Worked problems: a minibinder for an HMA domain-containing protein

The target is an HMA domain-containing protein from Amygdaloideae.

Target sequence: MQQKIVIKVQLTSENCRTKALKIAAEAKGVSNVCIDVEKAEVEVIGVGVDAVSLAKSLEKQLGFASIVSVGEVKKTRGARASHSNSMDIKLYSLSTL

Starting binder design: QLHFNFDLNISKENAKILRSYVKEALENDPEKYAKQINEKIKSHFGMKEGIFIKEGDYSSEDIRVVLEVILKKAEKIIESQ

Predicted starting complex, target first:
């Protein structure tokens, strides 16, 4: 069951934005992060995400964080590739950069 | 607005390949390679939107953070039991 969690934060600088990205992206269960600087909101989508722990981490690094909403969502992407072998990837494509 | 996708549903073998690609990018120039890495992740690892949804608003530090997170997630897949 995927959750969507929206947290109001203080984003006063580009450094604060990058800190918010790191904290949200490293949170357990998070699969998607959206940061809206104009609204000063961090949105995460994930499974088993601890919204309170995430908000506390953001508050510690950014000075303010308040949970706006926590809700259940349907997946917005297509079917996931659940550990299939469809990912046999030619290595040379990236190494030629 | 920044939007990132970290949903890695990939095999251990592909996670090892991804780890190698991301380490190489981080060692060389993640900003320079960001678009190509994102497109290769999208096409090679089946992440329909890649790790970036919108380009153009990402700083070089954002890209480095994203790649470091992807590396950590790939390493966890490799080490899972």
């Amino acid at each position: 069951m995927q959750q969507k969690i929206v947290i109001k934060v203080q984003l006063t600088s580009e450094n604060c934005r990058t800190k918010a990205l790191k904290i949200a992206a490293e949170a357990k269960g998070v699969s998607n992060v959206c940061i809206d600087v104009e609204k000063a909101e961090v949105e995460v989508i994930g499974v088993g995400v601890d919204a309170v722990s995430l908000a506390k981490s953001l508050e510690k690094q950014l000075g303010f964080a308040s949970i706006v909403s926590v809700g259940e969502v349907k997946k917005t992407r297509g079917a996931r590739a659940s550990h299939s072998n469809s990912m046999d990837i030619k290595l040379y494509s990236l190494s030629t950069l | 607005q920044l939007h990132f996708n970290f949903d890695l549903n990939i095999s251990k073998e592909n996670a090892k390949i991804l780890r190698s690609y991301v380490k190489e990018a981080l060692e060389n120039d993640p900003e320079k390679y960001a678009k190509q890495i994102n497109e290769k992740i999208k096409s090679h690892f089946g992440m329909k939107e890649g790790i970036f949804i919108k380009e153009g608003d990402y700083s070089s530090e954002d890209i480095r953070v994203v790649l470091e997170v992807i590396l950590k997630k790939a390493e966890k897949i490799i080490e899972s039991q």

Every structure and every effect described here is computed by a model, and none has been tested in an experiment.

1. The starting design is the first working design. What happens if it takes N9D + G46A + E49F + D62N, three loop mutations and one in helix 3? Prediction: the mutant is predicted to destabilize the complex strongly. In the working design, binder D62 forms a salt bridge with target R17, hydrogen-bonds to target T18 and rests against target L21, although target E14, also negative, is close by. The other three residues have no steady target contact. The mutant cannot be placed reliably on the target, so its new contacts cannot be read. Losing the negative charge beside R17 may contribute, but the four mutations are not separated.

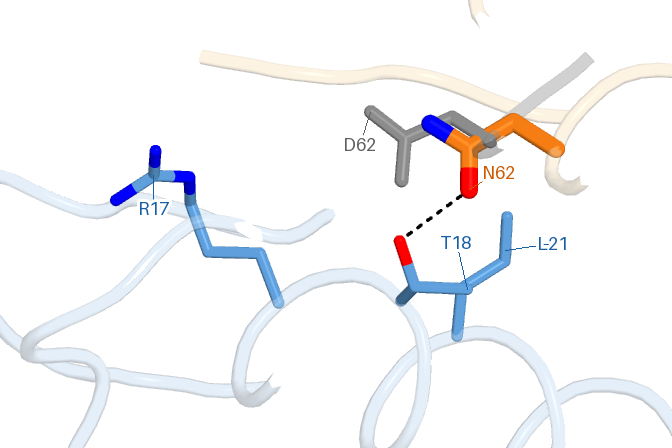
Close-up of D62N near target residues R17, T18 and L21, with the old side chain gray, the new one orange and the target's residues blue. The close-ups each come from a single predicted structure, whose polar contacts are dashed; the discussion ignores those that don't recur across predictions.

2. Helix 3 of the binder carries E61 and D62 side by side. How does the working design respond to G50A + E61K + D62Q? Prediction: this mutant is predicted to destabilize the complex. Binder E61 packs against target T18, while K61 only grazes target N15 and T18. Q62 still lies against target L21 and gains a hydrogen bond to target E14, but the salt bridge with R17 is gone. The pose shifts, and binder L2 and S59 also lose their contacts with R17. Residue 50 touches nothing before or after. A likely factor is that neutral glutamine cannot replace aspartate's charge opposite R17.

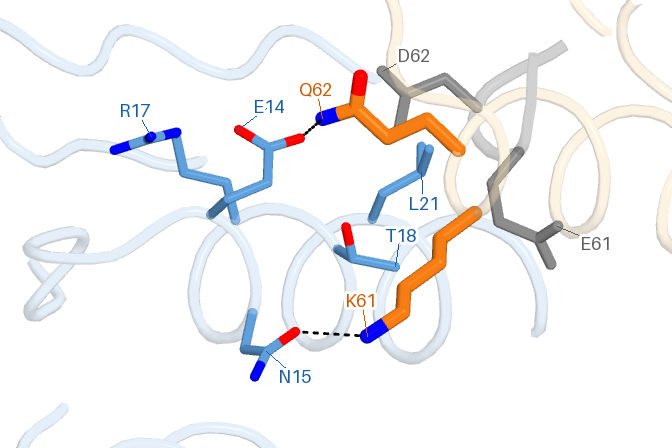
Close-up of E61K and D62Q near target residues E14, N15, R17, T18 and L21.

3. What if the working design takes F6K + N14Q + K40L + K54S, with mutations in two loops and two helices? Prediction: the complex is predicted to be strongly destabilized. Binder F6 packs against target A25, S31 and V33, and its backbone pairs with that of S31. Residues 14, 40 and 54 have no steady contact in the working design. No dependable pose emerges for the mutant, so the new contacts are unknown. Putting a charged lysine where an aromatic ring met a largely nonpolar patch is a plausible cause, though not an isolated one.

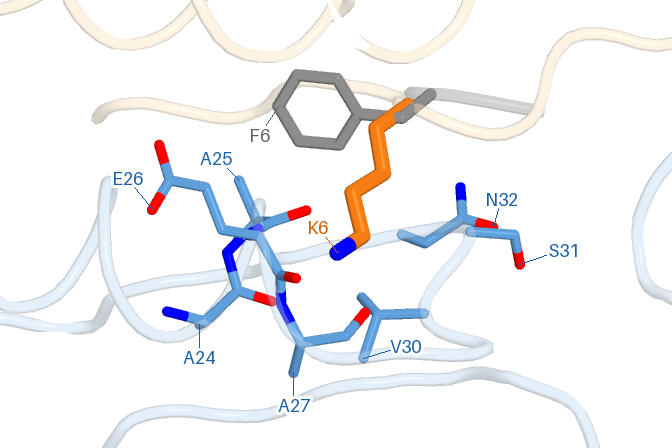
Close-up of F6K, with the mutant laid onto the earlier design's pose, near target residues including A25, S31 and V33.

4. Two of those mutations return in new company: D7N + N14Q + K40L + I41L. Does the working design gain or lose? Prediction: the mutant is predicted to stabilize the complex, and all four mutations are carried forward. Residue 7, in a loop, packs against target S31 as either aspartate or asparagine. Residues 14, 40 and 41 have no steady contact before or after. The gains come elsewhere as the pose shifts: binder Y21 packs on target Y92 and hydrogen-bonds to its backbone, and binder V66 reaches target L21. Which mutation deserves the credit is unresolved, but N14Q and K40L now look less suspect in the previous mutant.

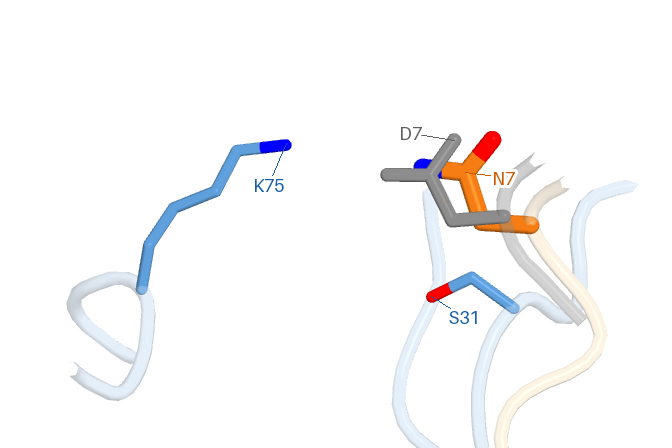
Close-up of D7N, with the old binder laid onto the new pose, near target residues S31 and K75.

5. Next come I17L in helix 1 and D62S + K72M in helix 3. What do the three do together? Prediction: they are predicted to destabilize the complex. L17 gains packing on target I89, and M72 lies against target E26, where K72 had formed a salt bridge. S62 hydrogen-bonds to target E14 but gives up D62's contacts with target R17, T18 and L21. Binder L2 also leaves R17, and V66 leaves target L21. New contacts from binder F6 and I37 do not offset this. The loss of two opposite-charge pairs to neutral side chains is a reasonable explanation.

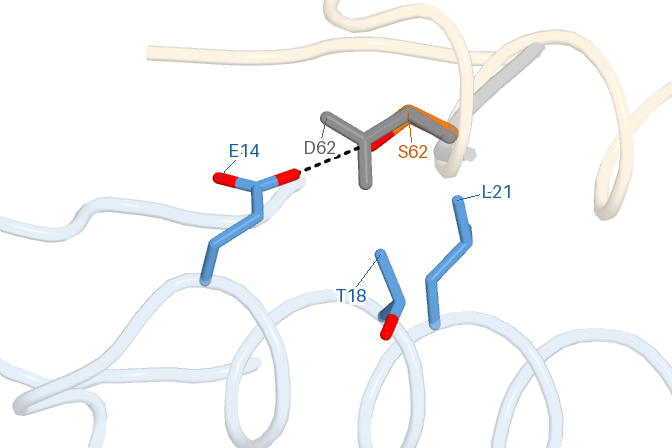
Close-up of D62S, with the old binder laid onto the new pose, near target residues E14, T18 and L21.

6. Can K35Y + Q36M in helix 2, K48H in a loop and V66L in helix 3 improve the working design? Prediction: no, the mutant is predicted to destabilize the complex. M36 gains packing on target L97, and residue 66 stays against target L21 as valine or leucine. Residues 35 and 48 have no steady contact in either version. The pose shifts, but the listed contacts do not explain the loss.

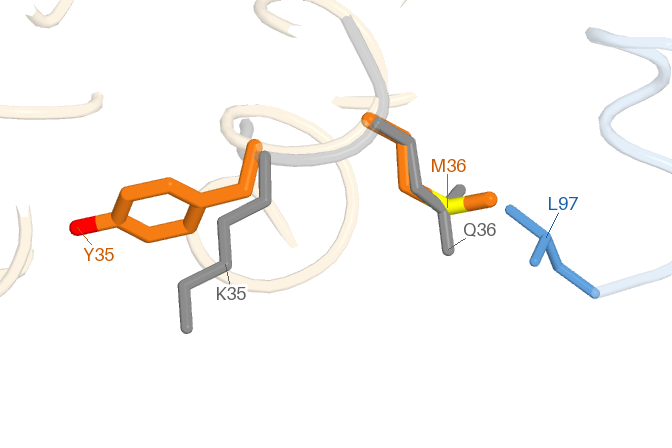
Close-up of K35Y and Q36M, with the old binder laid onto the new pose, near target residue L97.

7. P30V is a single mutation in helix 2. What does it do? Prediction: it is predicted to stabilize the complex, and V30 joins the working design. Neither proline nor valine touches the target steadily, so the effect must be indirect. The pose shifts, binder H3 gains a hydrogen bond to target N32, and binder N7 loses its packing on S31. This exchange alone does not account for the improvement.

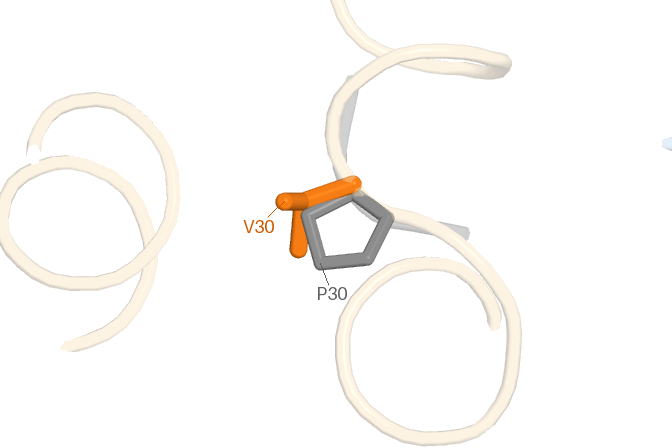
Close-up of P30V, with the old binder laid onto the new pose and no target residue close enough to be drawn.

8. How much does the working design depend on the side chain of V66, in helix 3? Test V66A. Prediction: the mutant is predicted to leave stability about the same, and V66 is kept. The smaller alanine only skims target L21, where valine packed. Around it, contacts are traded: binder Q1 gains a hydrogen bond to target D36 and F6 reaches target L21, while H3 loses N32, F6 loses S31 and D62 loses its hydrogen bond to T18. These exchanges may roughly cancel.

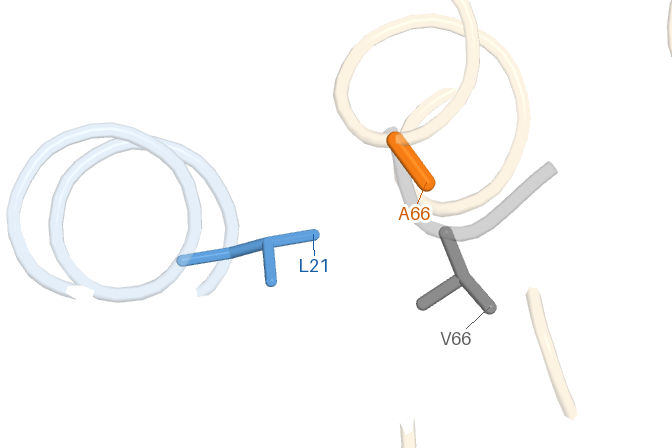
Close-up of V66A near target residue L21.

9. H3F places a large aromatic ring in strand 1. Combined with I10K + S11V in a loop and Q36D in helix 2, what is its effect? Prediction: the mutant is predicted to destabilize the complex strongly. F3 packs on target C34, M87, K90 and L91, replacing H3's hydrogen bond to N32. Binder N7 also gains contacts with S31. Against that, D36 loses Q36's packing on target L97, and binder V66 leaves target L21. Residues 10 and 11 touch nothing steadily. A charged aspartate suits leucine poorly, which may contribute, but the contacts do not explain so large a loss.

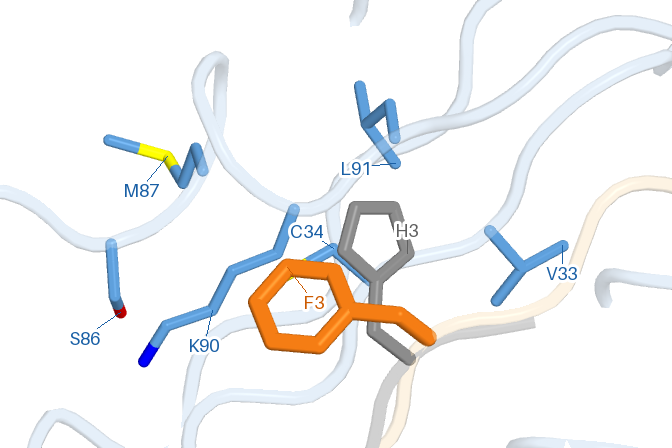
Close-up of H3F, with the old binder laid onto the new pose, near target residues including C34, M87, K90 and L91.

10. Would a larger ring in helix 1 help, if Y21W arrives with A25G, also in helix 1, and V65A in helix 3? Prediction: the mutant is predicted to destabilize the complex. Binder Y21 packs on target L94, and W21 spreads across Y92, L94 and L97. However, A65 keeps only target K22, where V65 also covered target L21. Binder D62 leaves L21 too, and H3 loses its hydrogen bond to N32. Residue 25 has no steady contact. Alanine's smaller size probably accounts for the contact lost at position 65, but not necessarily for the whole effect.

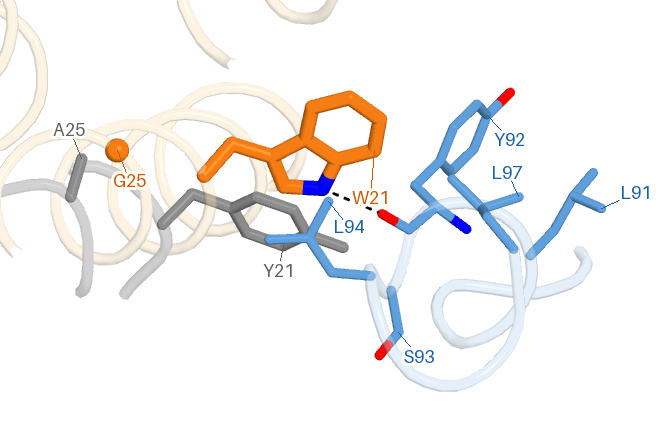
Close-up of Y21W and A25G near target residues including Y92, L94 and L97.

11. What if strand 1 receives H3Y, helix 1 receives E24K and helix 2 receives L40F? Prediction: together they are predicted to destabilize the complex. Y3 packs on target V33 and C34 but gives up H3's hydrogen bond to N32. F40 loses the light touch that L40 had on target Y92, and residue 24 has no steady contact either way. Binder N7 regains S31. Nothing here singles out one mutation as the cause.

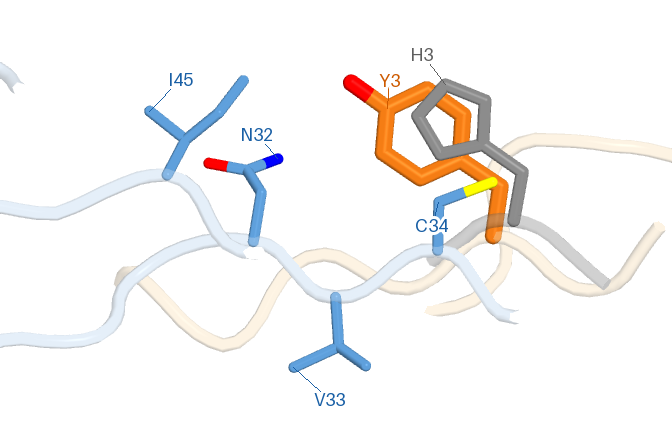
Close-up of H3Y near target residues N32, V33, C34 and I45.

12. Consider L2D + H3Y in strand 1, A25G in helix 1 and D62E in helix 3. How does the complex fare? Prediction: it is predicted to be strongly destabilized. D2 keeps the backbone hydrogen bond with target I35 but loses L2's packing on R17. Y3 packs on C34 without the hydrogen bond to N32. E62 drops all of D62's contacts with R17, T18 and target L21, and sits near the like charge of E14. Binder S59 also leaves R17. The interface around R17 is clearly weakened in the model, and this may underlie much of the loss, though the mutations are not separated.

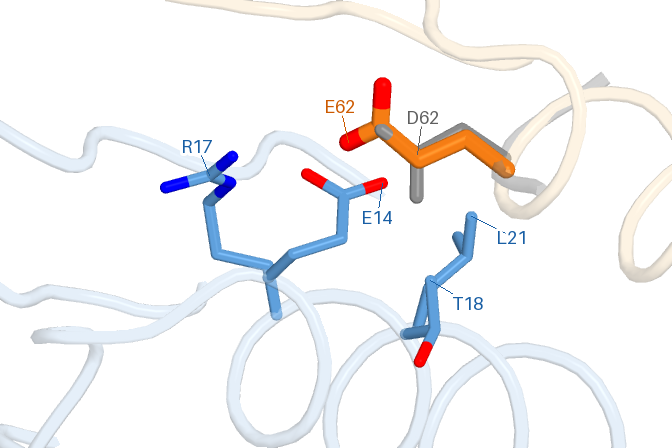
Close-up of D62E near target residues E14, R17, T18 and L21.

13. Q14D changes one residue in helix 1. Does the working design tolerate it? Prediction: it does not, as the mutation is predicted to destabilize the complex. Q14 brushes target M87 and D14 brushes S86 instead. Binder N7 and I17 gain packing on S31 and I89, while H3 loses its hydrogen bond to N32. The effect belongs to Q14D alone, but these small contact changes do not make its cause clear.

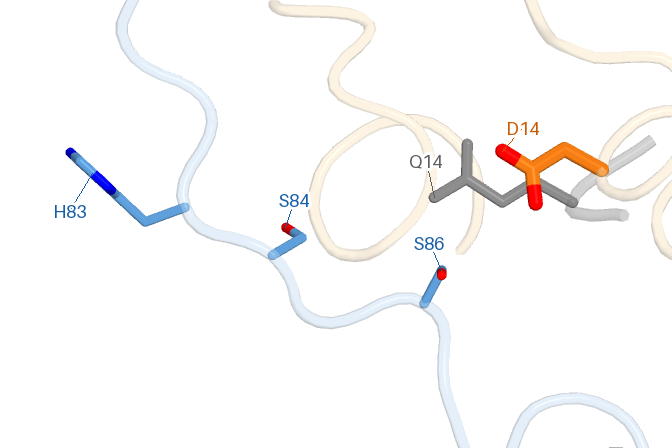
Close-up of Q14D near target residues H83, S84 and S86.

14. I10T lies in a loop that makes no steady target contact at this position. Should it matter? Prediction: it matters a great deal, because this single mutation is predicted to destabilize the complex strongly. The pose shifts, binder H3 loses N32 and V66 loses target L21. Threonine is more polar than isoleucine, so the mutation may disturb the binder itself, but the contacts cannot confirm that.

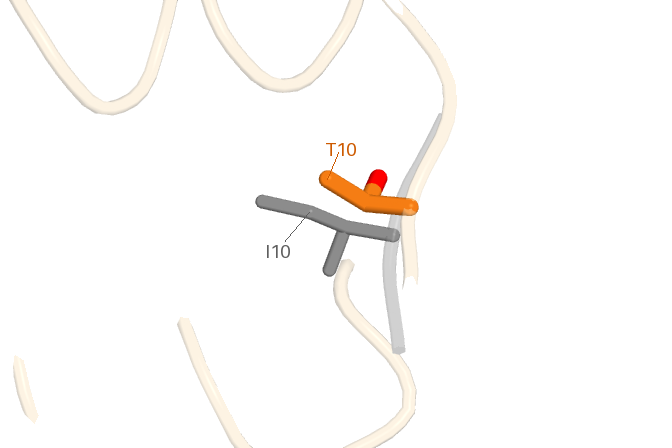
Close-up of I10T, with the old binder laid onto the new pose and no target residue close enough to be drawn.

15. What follows from E13S in helix 1, H44D in helix 2 and D62E in helix 3? Prediction: the mutant is predicted to destabilize the complex. D44 loses H44's packing on target Y92. E62 only grazes R17, T18 and target L21, without the salt bridge or hydrogen bond of D62. Binder L2 and S59 also lose R17, and residue 13 has no steady contact. Aspartate at 44 removes an aromatic partner for Y92, a possible part of the loss.

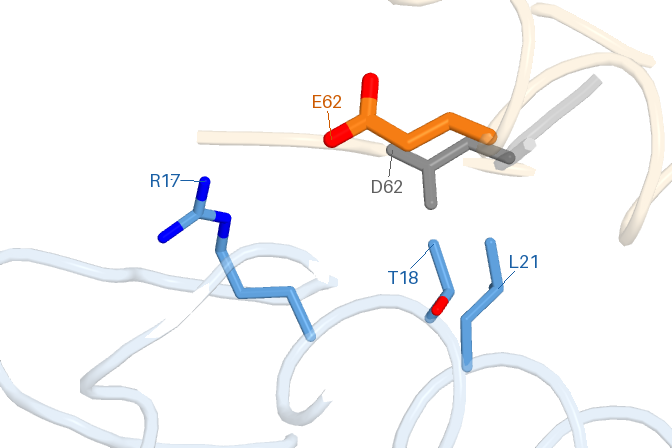
Close-up of D62E near target residues R17, T18 and L21.

16. Does strand 1 need an aromatic ring at position 4, or will F4I do? Prediction: the mutant is predicted to bring no real change in stability, and F4 stays. I4 keeps the backbone hydrogen bond with target V33 but loses F4's packing on target L21. Binder H3 and S59 lose their hydrogen bonds to N32 and R17. The retained backbone pairing, with a side chain that is still hydrophobic, may explain the tolerance.

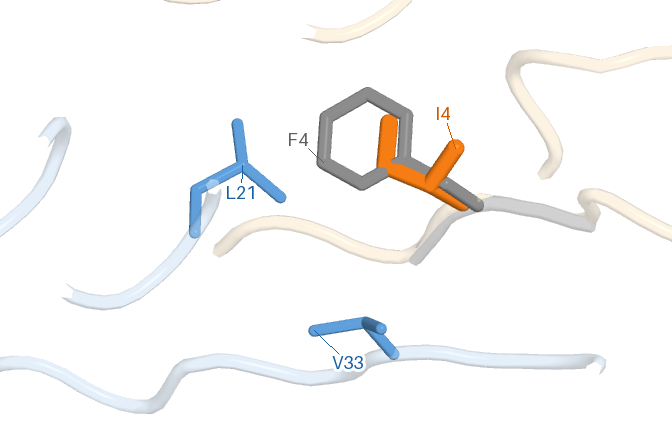
Close-up of F4I near target residues L21 and V33.

17. K73R, in helix 3, swaps one positive side chain for another. Is there any difference? Prediction: there is, as the mutation is predicted to stabilize the complex, and R73 is carried forward. K73 barely meets target V30, whereas R73's side chain hydrogen-bonds to the backbone of A25 and V30. Binder N7 also packs on S31 again. The new hydrogen bonds are a likely source of the gain.

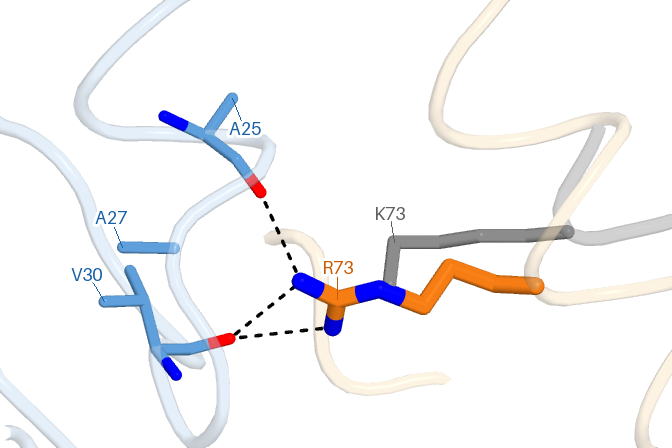
Close-up of K73R near target residues A25, A27 and V30.

18. Now try L2F in strand 1, Y21L in helix 1 and S59Y in a loop. What do they do as a set? Prediction: they are predicted to stabilize the complex, and all three enter the working design. F2 keeps L2's packing on R17 and backbone hydrogen bond with I35. L21 packs on target Y92, S93 and L94, where Y21 had only light contacts. Y59 packs on R17, replacing S59's hydrogen bonds to E14 and R17. Binder I17 and L40 gain Y92, and E24's side chain hydrogen-bonds to the backbone of L94. Broader nonpolar contact around Y92 may help, but the three contributions are not separated.

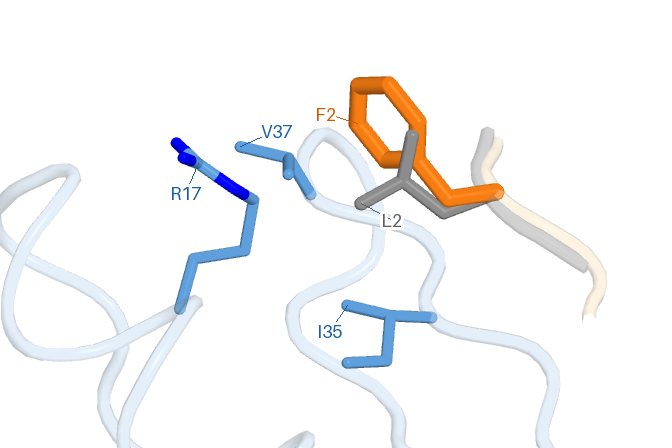
Close-up of L2F near target residues R17, I35 and V37.

19. D62E appeared earlier only in company. What does it do alone in the working design? Prediction: it is predicted to destabilize the complex, so D62 stays. E62 keeps the salt bridge with R17 and packs on T18 and target L21, but the hydrogen bond to T18 is lost. Binder F2, F4 and H44 gain contacts, while N7 leaves S31 and V66 leaves target L21. Charge alone seems insufficient here; glutamate's extra length may suit the site less well.

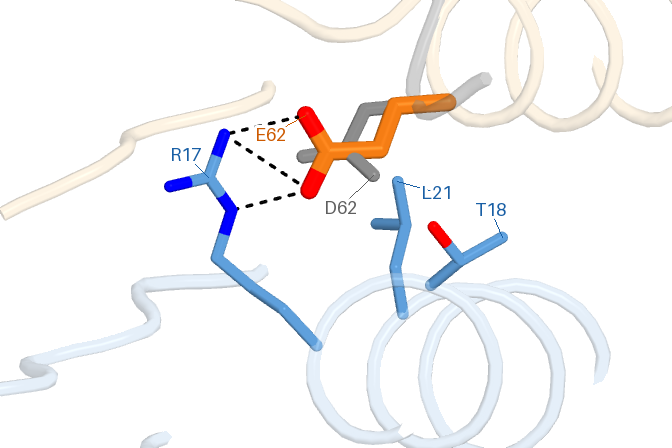
Close-up of D62E near target residues R17, T18 and L21.

The best design overall is the one reached with L2F + Y21L + S59Y. It also carries D7N + N14Q + K40L + I41L, P30V and K73R, and is predicted to form a far more stable complex than the starting design.

Final design: QFHFNFNLNISKEQAKILRSLVKEALENDVEKYAKQINELLKSHFGMKEGIFIKEGDYYSEDIRVVLEVILKRAEKIIESQ

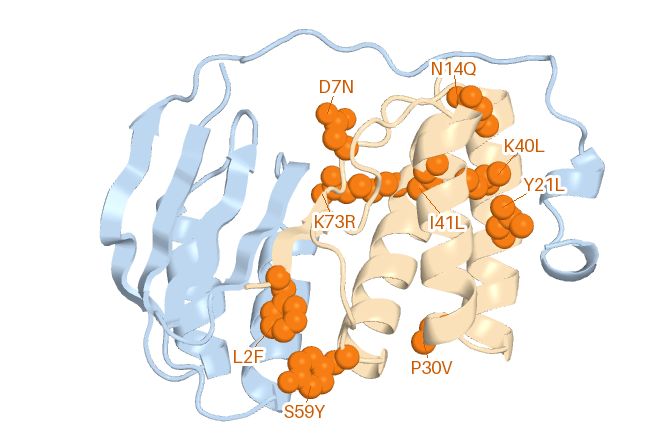
The whole final complex, with the target pale blue, the binder pale orange and the side chains that differ from the start shown as orange spheres.

What does this target want from a binder? The predictions favor an aspartate at binder position 62, facing target R17 and T18. Asparagine, glutamine, serine and glutamate all appear in losing mutants, though only glutamate was tried alone. Nearby, a hydrophobic side chain at position 2 suits R17 while the backbone pairs with I35; the one acidic replacement came in a strongly destabilized mutant.

Along the edge strand of the target, from S31 to I35, the predictions favor hydrophobic side chains at positions 4 and 6 with backbone pairing. Position 4 accepts isoleucine, while lysine at 6 failed in a group. Aromatic replacements of H3 occur only in losing combinations, so they are doubtful rather than excluded.

Around target I89, Y92, L94 and L97, leucine at positions 21 and 40, isoleucine at 17 and histidine at 44 make the final contacts. Acidic side chains at 36 and 44 are best avoided, with the caution that both were tested in combinations. In helix 3, arginine at 73 is favored for reaching the target backbone, and lysine at 72 pairs with E26. Valine at 66 can shrink to alanine at little predicted cost.

Two warnings remain. Residues without steady contacts can still matter, as I10T and P30V show in opposite directions. Added contacts also do not guarantee a gain: H3F and Q36M both made them within mutants that lost.